User: The target is Phage repressor protein, from Halococcus.
Target sequence: MDYPILQFLADLDGYWIKPASMCLNLPYGRQAVASHCATLAEHGLVERHTDVAAYRIVEKGRAYLQNELSVEDLRETSDENDKDEDEDGDESG
Starting antibody, heavy chain (HC) and light chain (LC), each numbered straight along its chain: VH: EVQLVQSGAEVKKPGESLKISCKGSGYDLEDLVIGWVRQMPGKGLEWMGFILLDPGYANYAPSFQGQVTISADKSISTAYLQWSSLKASDTAMYYCARIGPDGDSFYFDSWGQGTLVTVSS VL: DIQMTQSPSSLSASVGDRVTITCRASQSINNRLAWYQQKPGKAPKLLIYAASTLQSGVPSRFSGSGSGTDFTLTISSLQPEDFATYYCQQHTAGRFTFGQGTKVEIK

Co-folded model of the target and the binder:
Amino acid sequence: MDYPILQFLADLDGYWIKPASMCLNLPYGRQAVASHCATLAEHGLVERHTDVAAYRIVEKGRAYLQNELSVEDLRETSDENDKDEDEDGDESG
Amino acid sequence: EVQLVQSGAEVKKPGESLKISCKGSGYDLEDLVIGWVRQMPGKGLEWMGFILLDPGYANYAPSFQGQVTISADKSISTAYLQWSSLKASDTAMYYCARIGPDGDSFYFDSWGQGTLVTVSS
Amino acid sequence: DIQMTQSPSSLSASVGDRVTITCRASQSINNRLAWYQQKPGKAPKLLIYAASTLQSGVPSRFSGSGSGTDFTLTISSLQPEDFATYYCQQHTAGRFTFGQGTKVEIK
């Protein structure tokens, strides 16, 4: 659910999108989309509007989306755990 | 609650451009979603696409992608359907309709009166 | 894409008849189905949404049933104003599909 939401917001980069509009375009219920958007915002992948329940992607969310696509494309080659290396920075965790 | 009023009938020649309109009436229609539906003479209903008036995001049925342009002016609660070069096969009735209710399912719950477009060679 | 097939394409009936129209989806759409009525020269009118929920102002002789892939519109006692074409419609992931329509004619 989170990747389709992030991809939809990336396609509409710069715009504030409400969960109702996302659920029209995605195969998810309105409450589920709203809940996942709130979680994505807590993780700093999207930004919630201060006045209305609307969201937009931010740079961390775009980087996360690109990293996941790259890792998936490369996994078939038995590479090092690039995804784990991206996560190994949990010293701050 | 929402009324949709479409622009009047059009008679055009092949190769001409056309832009027809669908205006929503009511107060503060910022969440308005408008779908366009074609009905060729004696035929059934065909979904063409829809637009979120805010922010102007349009989605097209595959067979209409690249064939028409759906746009909006949210400041006047109006959606548009336009052709850059009409063909005789574009002769049809064109309806706009509001897409609602929200949630898991979406329906055309309010319809415009239709705009008849006749393209004669 | 999800295809919607209505049956029959047309039917003839008398006032007072029970009329049943079916709609089949090529894959499950849960309850995401609506029924519309269209009279000649007029815009379609929503009758039923979410497979079985009657729209406000629609007479109770109209009912809808089904879920998944098989859906039915029933008119329990056909009235003169019910001679029209009926369409089903689904929505999934930003895509809408109408059935080809069922014309209900006077016998």
Structures and binding changes alike are computed by a structure prediction model, not measured in a lab. What does F to L at position 106 of HC, in CDR-H3, do?

Expert: The model finds no dependable placement for the starting antibody, the first reference, so F106 has no contacts to read. With leucine the mutant ranks lower, and it has no trustworthy pose either. Leucine stays greasy but lacks the flat aromatic ring, which may be what is missed. The reference stays as it was.

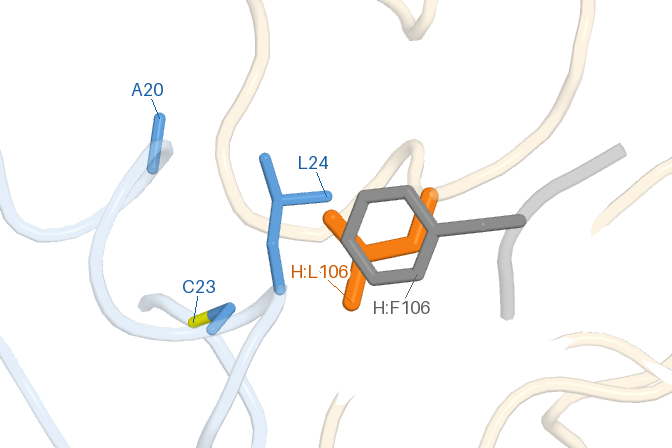
Close-up of HC F to L at position 106, with the old side chain gray, the new one orange and the target's A20, C23 and L24 blue. Only one of the repeated predictions is pictured each time, with dashes for its possible hydrogen bonds; the description keeps to bonds found in a majority of the models.

User: And three HC changes together: Y to F at position 57 in CDR-H2, with I to L at 99 and F to K at 106 in CDR-H3?

Expert: None of the three old residues has a reliable contact in the reference. The modelled interface deteriorates, and the new residues cannot be placed confidently. Lysine swaps a ring for a charged chain, probably the harshest of these changes, but the mutant cannot say which one costs most. None is kept.

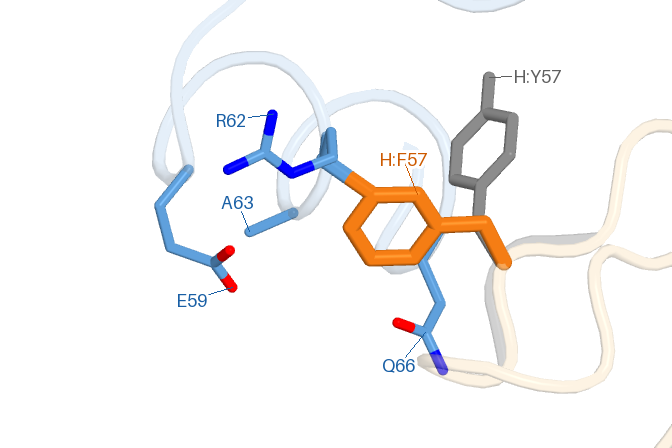
HC Y to F at position 57, the old binder laid onto the new pose, with target residues E59, R62, A63 and Q66.

User: What about F to H at position 50 in CDR-H2, plus D to T at 104 in CDR-H3, both in HC?

Expert: Again the old residues have no settled contacts. Predicted affinity is lower, and the pose remains unclear. Histidine is more polar than phenylalanine, and threonine drops aspartate's negative charge; either could hurt, and the pair is not separated. The reference is unchanged.

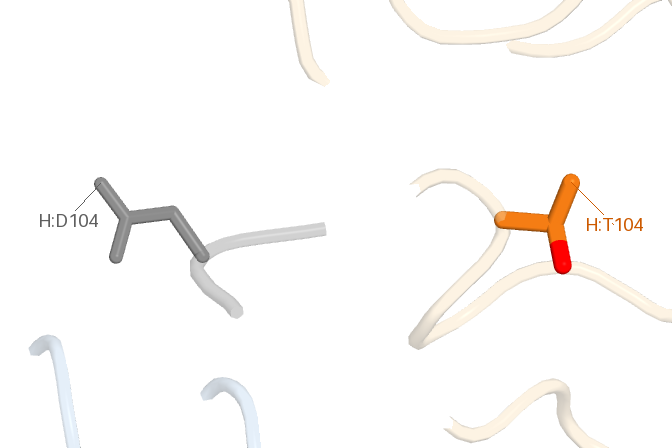
HC D to T at position 104, the old binder laid onto the new pose, with no target residue close enough to be drawn.

User: Now the light chain: F to Y at position 96, in CDR-L3?

Expert: F96 has no readable contact yet. This single change ranks lower, still without a convincing pose. Tyrosine keeps the ring and adds a hydroxyl, so the likely problem is a polar group where a purely greasy one does better. F96 stays.

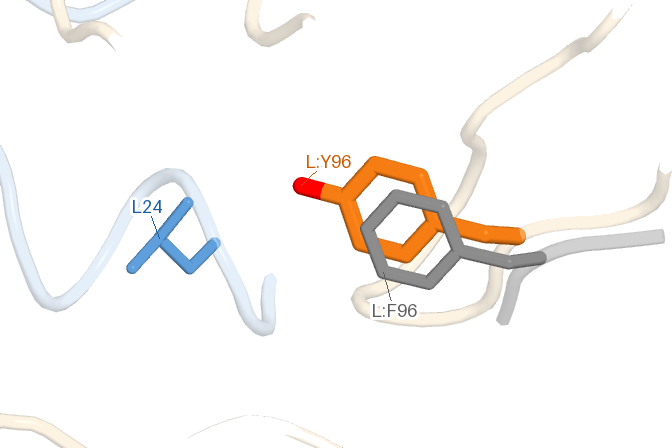
LC F to Y at position 96, with the target's L24.

User: Next, V to Y at position 33 in CDR-H1 and F to Y at 106 in CDR-H3, both in HC, with H to R at position 91 of LC, in CDR-L3?

Expert: No contact is defined for any of them beforehand. The modelled interface deteriorates, and afterwards there is still nothing firm to read. The trio adds bulk, a hydroxyl and a positive charge all at once, so any of them might be to blame. All three are dropped.

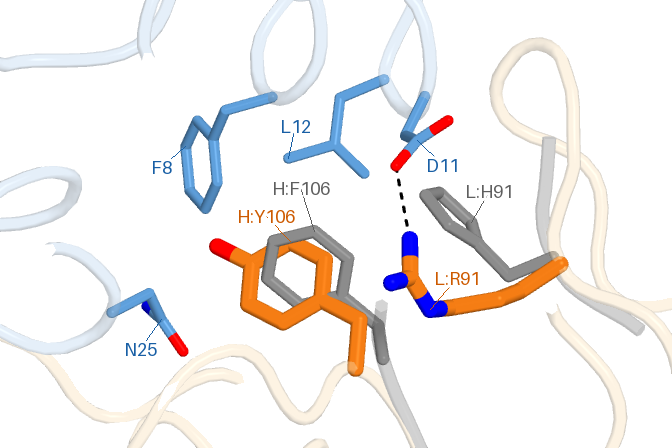
HC F to Y at position 106 and LC H to R at position 91, the old binder laid onto the new pose, with target residues F8, D11, L12 and N25.

User: Y to V at position 57 of HC, together with H to L at position 91 of LC?

Expert: Both old residues lack a dependable position against the target. The mutant ranks lower and gains no confident pose. Valine is small and has no ring, while leucine cannot hydrogen-bond through its side chain as histidine can; both losses are plausible causes. The reference holds.

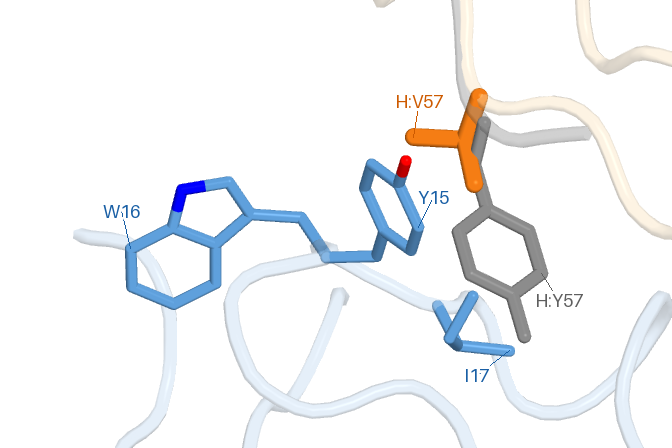
HC Y to V at position 57, the old binder laid onto the new pose, with target residues Y15, W16 and I17.

User: P to R at position 55 of HC, in CDR-H2, on its own?

Expert: P55 has no assigned contact. Predicted affinity is lower with arginine, and the placement stays uncertain. Since nothing else changes, the loss belongs to this residue: a long, charged side chain seems unwelcome here. P55 remains.

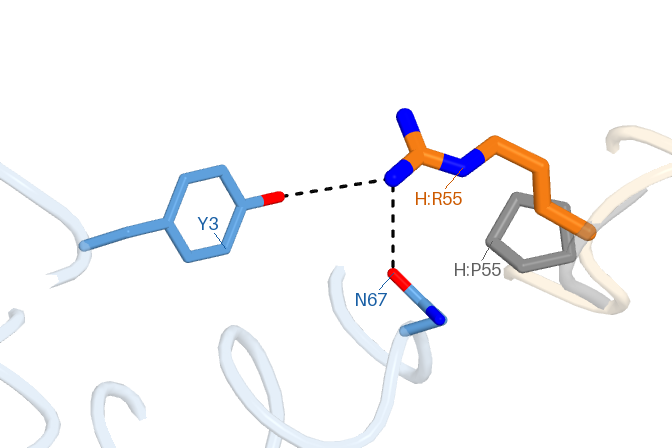
HC P to R at position 55, the old binder laid onto the new pose, with target residues Y3 and N67.

User: Two acids in CDR-H3 of HC: D to E at position 102 and D to R at 104?

Expert: Neither aspartate has a contact that can be trusted. The mutant ranks lower, with no clear pose. Glutamate keeps the negative charge, whereas arginine reverses it, so position 104 is the likelier culprit, though the two are not tested apart. Both aspartates stay.

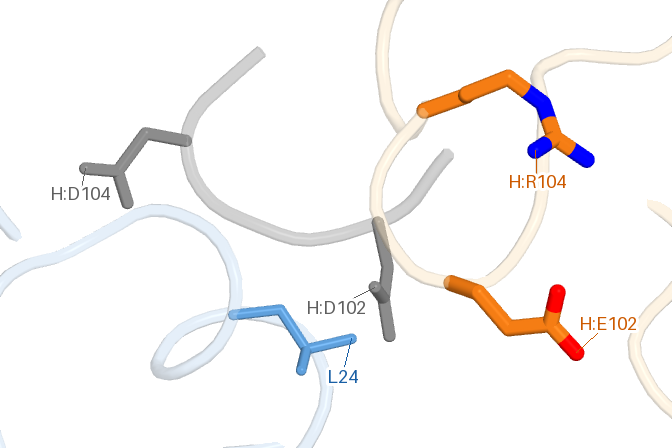
HC D to R at position 104 and D to E at position 102, the old binder laid onto the new pose, with the target's L24.

User: Y to K at position 57 and G to D at 103 in HC, with A to G at position 93 of LC, in CDR-L3?

Expert: The reference offers no firm contacts at these positions. The modelled interface deteriorates, and no reliable pose appears. Replacing tyrosine's ring with a charged chain is the largest chemical shift, but the loss is shared among three changes. None is carried forward.

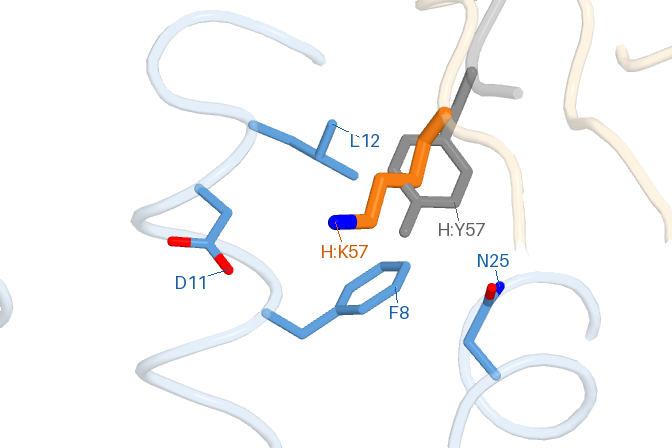
HC Y to K at position 57, with target residues F8, D11, L12 and N25.

User: D to E at position 54 and P to F at 55, side by side in CDR-H2 of HC, plus T to S at position 53 of LC, in CDR-L2?

Expert: The old residues have no readable contacts. This mutant ranks far higher, and the model now settles on a confident pose. HC F55 packs against the target's L12, Y15 and I17, E54 just reaches Y15, and LC S53 has no lasting contact. A large aromatic side chain probably suits that greasy patch, though the three changes arrive together. All three enter the new reference.

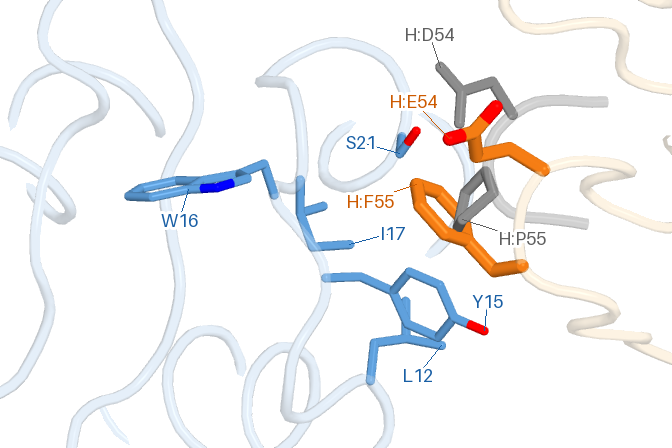
HC P to F at position 55 and D to E at position 54, with target residues L12, Y15, W16, I17 and S21.

User: From that reference, F to T at position 50 and Y to A at 57 in HC, with A to D at position 93 of LC?

Expert: Contacts can now be read. HC F50 packs on the target's L24 and N25, HC Y57 on F8 and L12, and LC A93 on P27. The mutant ranks far lower, and the confident pose disappears. Two aromatic side chains shrink and a charge lands beside a proline, so lost greasy packing is a reasonable explanation, with no way to divide the blame. The reference stands.

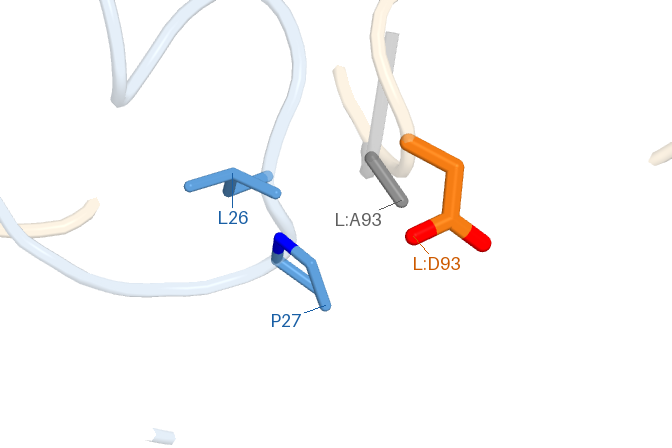
LC A to D at position 93, with the target's L26 and P27.

User: F to L at position 55 and F to V at 106 in HC, with A to F at position 93 of LC?

Expert: HC F55 covers the target's L12, Y15 and I17, HC F106 rests on C23 and L24, and LC A93 sits against P27. Predicted affinity is far lower, and again no trustworthy pose survives. The smaller HC side chains probably fill their places less well, while the bulky LC ring may crowd its own; the combination hides each share. All three are rejected.

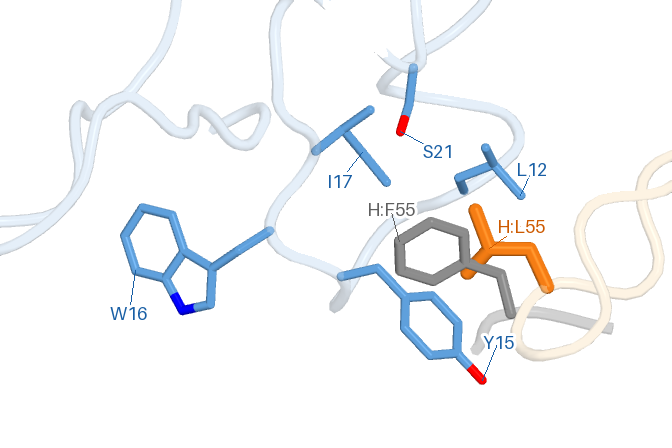
HC F to L at position 55, with target residues L12, Y15, W16, I17 and S21.

User: P to D at position 101 of HC, in CDR-H3, alone?

Expert: P101 has no lasting contact with the target. The mutant ranks higher. D101 makes only a light touch on the target's A20, too little to explain the gain. The change is isolated, however, so the predicted benefit is its own, and D101 joins the reference.

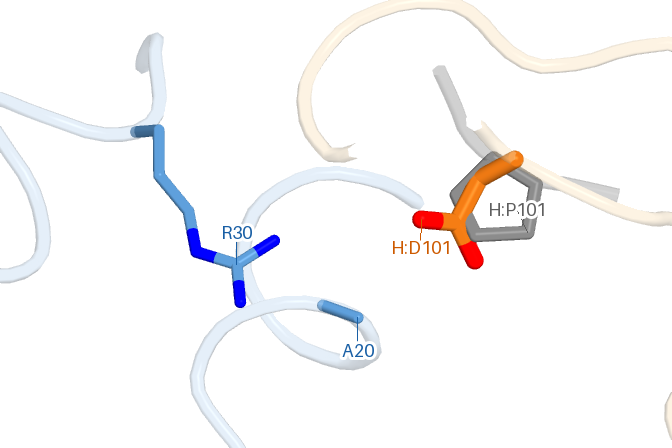
HC P to D at position 101, with the target's A20 and R30.

User: L to M at position 52 in CDR-H2 and G to Q at 103 in CDR-H3, both in HC?

Expert: L52 lightly touches the target's S21, L24 and N25, while the backbone of G103 hydrogen-bonds to R30. The modelled interface improves. M52 packs more fully on S21 and L24, and Q103 keeps the backbone bond. Nearby, HC D101 now forms a salt bridge with R30, and HC D104 packs on G29. Methionine's longer, flexible side chain may fit better, but the two changes share the credit. Both are kept.

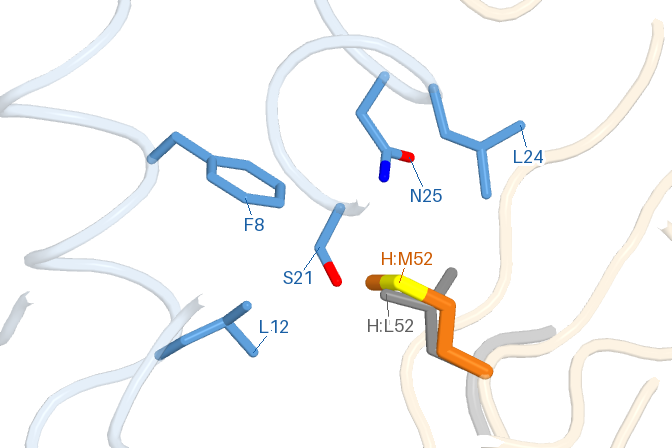
HC L to M at position 52, with target residues F8, L12, S21, L24 and N25.

User: F to D at position 106 of HC, with A to Q at position 93 of LC?

Expert: HC F106 packs on the target's C23 and L24, and LC A93 on P27. The mutant ranks far lower, despite some new contacts. D106 still meets L24 and gains a salt bridge with R30, Q93 stays on P27, and HC Y57 also reaches N25. Lost are the packing of HC D104 on G29 and the backbone-to-backbone hydrogen bond between LC G94 and L24. The new salt bridge probably does not repay the lost aromatic packing, though Q93 may contribute. The reference is untouched.

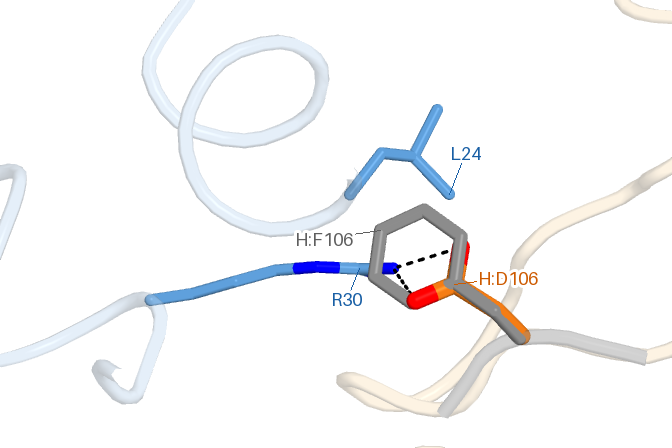
HC F to D at position 106, the old binder laid onto the new pose, with the target's L24 and R30.

User: V to P at position 33 of HC, in CDR-H1?

Expert: V33 packs on the target's L24. With proline, predicted affinity is lower. P33 still packs on L24, but HC M52 loses its contact there. Proline's rigidity may shift the neighbouring loops slightly. V33 stays.

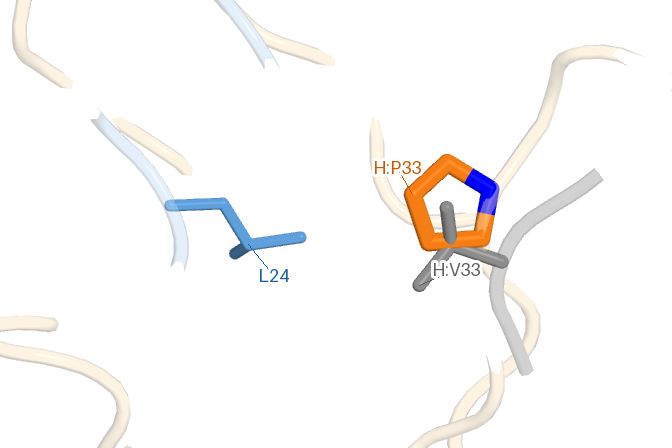
HC V to P at position 33, with the target's L24.

User: Which design ends up best, and what does this target want from a binder?

Expert: The best is the reference carrying E54, F55, D101, M52 and Q103 in HC, and S53 in LC. It ranks far higher than the start.
Final antibody: VH: EVQLVQSGAEVKKPGESLKISCKGSGYDLEDLVIGWVRQMPGKGLEWMGFIMLEFGYANYAPSFQGQVTISADKSISTAYLQWSSLKASDTAMYYCARIGDDQDSFYFDSWGQGTLVTVSS VL: DIQMTQSPSSLSASVGDRVTITCRASQSINNRLAWYQQKPGKAPKLLIYAASSLQSGVPSRFSGSGSGTDFTLTISSLQPEDFATYYCQQHTAGRFTFGQGTKVEIK

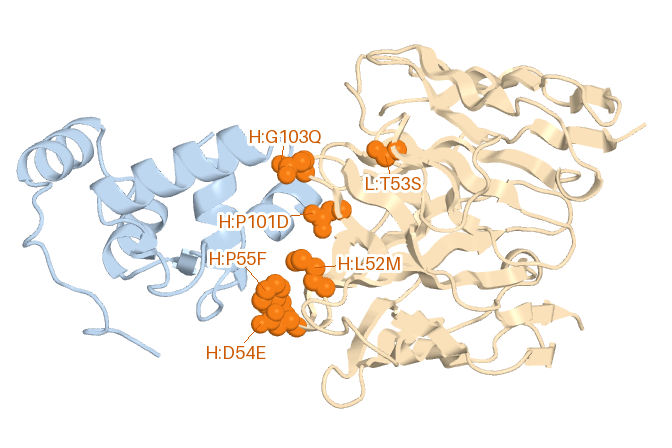
The whole final complex, target pale blue and binder pale orange, with side chains that differ from the start as orange spheres.

The predictions favor greasy, mostly aromatic side chains around the target's L24 and the neighbouring F8, L12, Y15 and I17. In HC, that means phenylalanine at 50, 55 and 106 and tyrosine at 57. At 106, leucine alone ranks lower, and tyrosine, lysine, valine and aspartate all appear in losing combinations. At 55, arginine alone loses, and leucine loses in company. Every replacement tried at 50 or 57 also loses, but always alongside other changes.

HC V33 and M52 add smaller greasy contacts; proline at 33 is best avoided. In LC, F96 packs on L24 and even an added hydroxyl ranks lower. A93 suits P27: glycine, aspartate, phenylalanine and glutamine all fall in losing sets. H91 packs on L24 and its side chain hydrogen-bonds to that residue's backbone; arginine and leucine there belong to losing sets too.

The target's positive charges call for acids. HC D101, a gain on its own, pairs with R30 in the final model, and HC D31, never varied, pairs with K18. HC D104's side chain hydrogen-bonds to R30's backbone, and losing or reversing its charge accompanies lower ranks. The advice, then, is to keep acids at these edge positions and avoid putting charge in place of the aromatic side chains at the centre.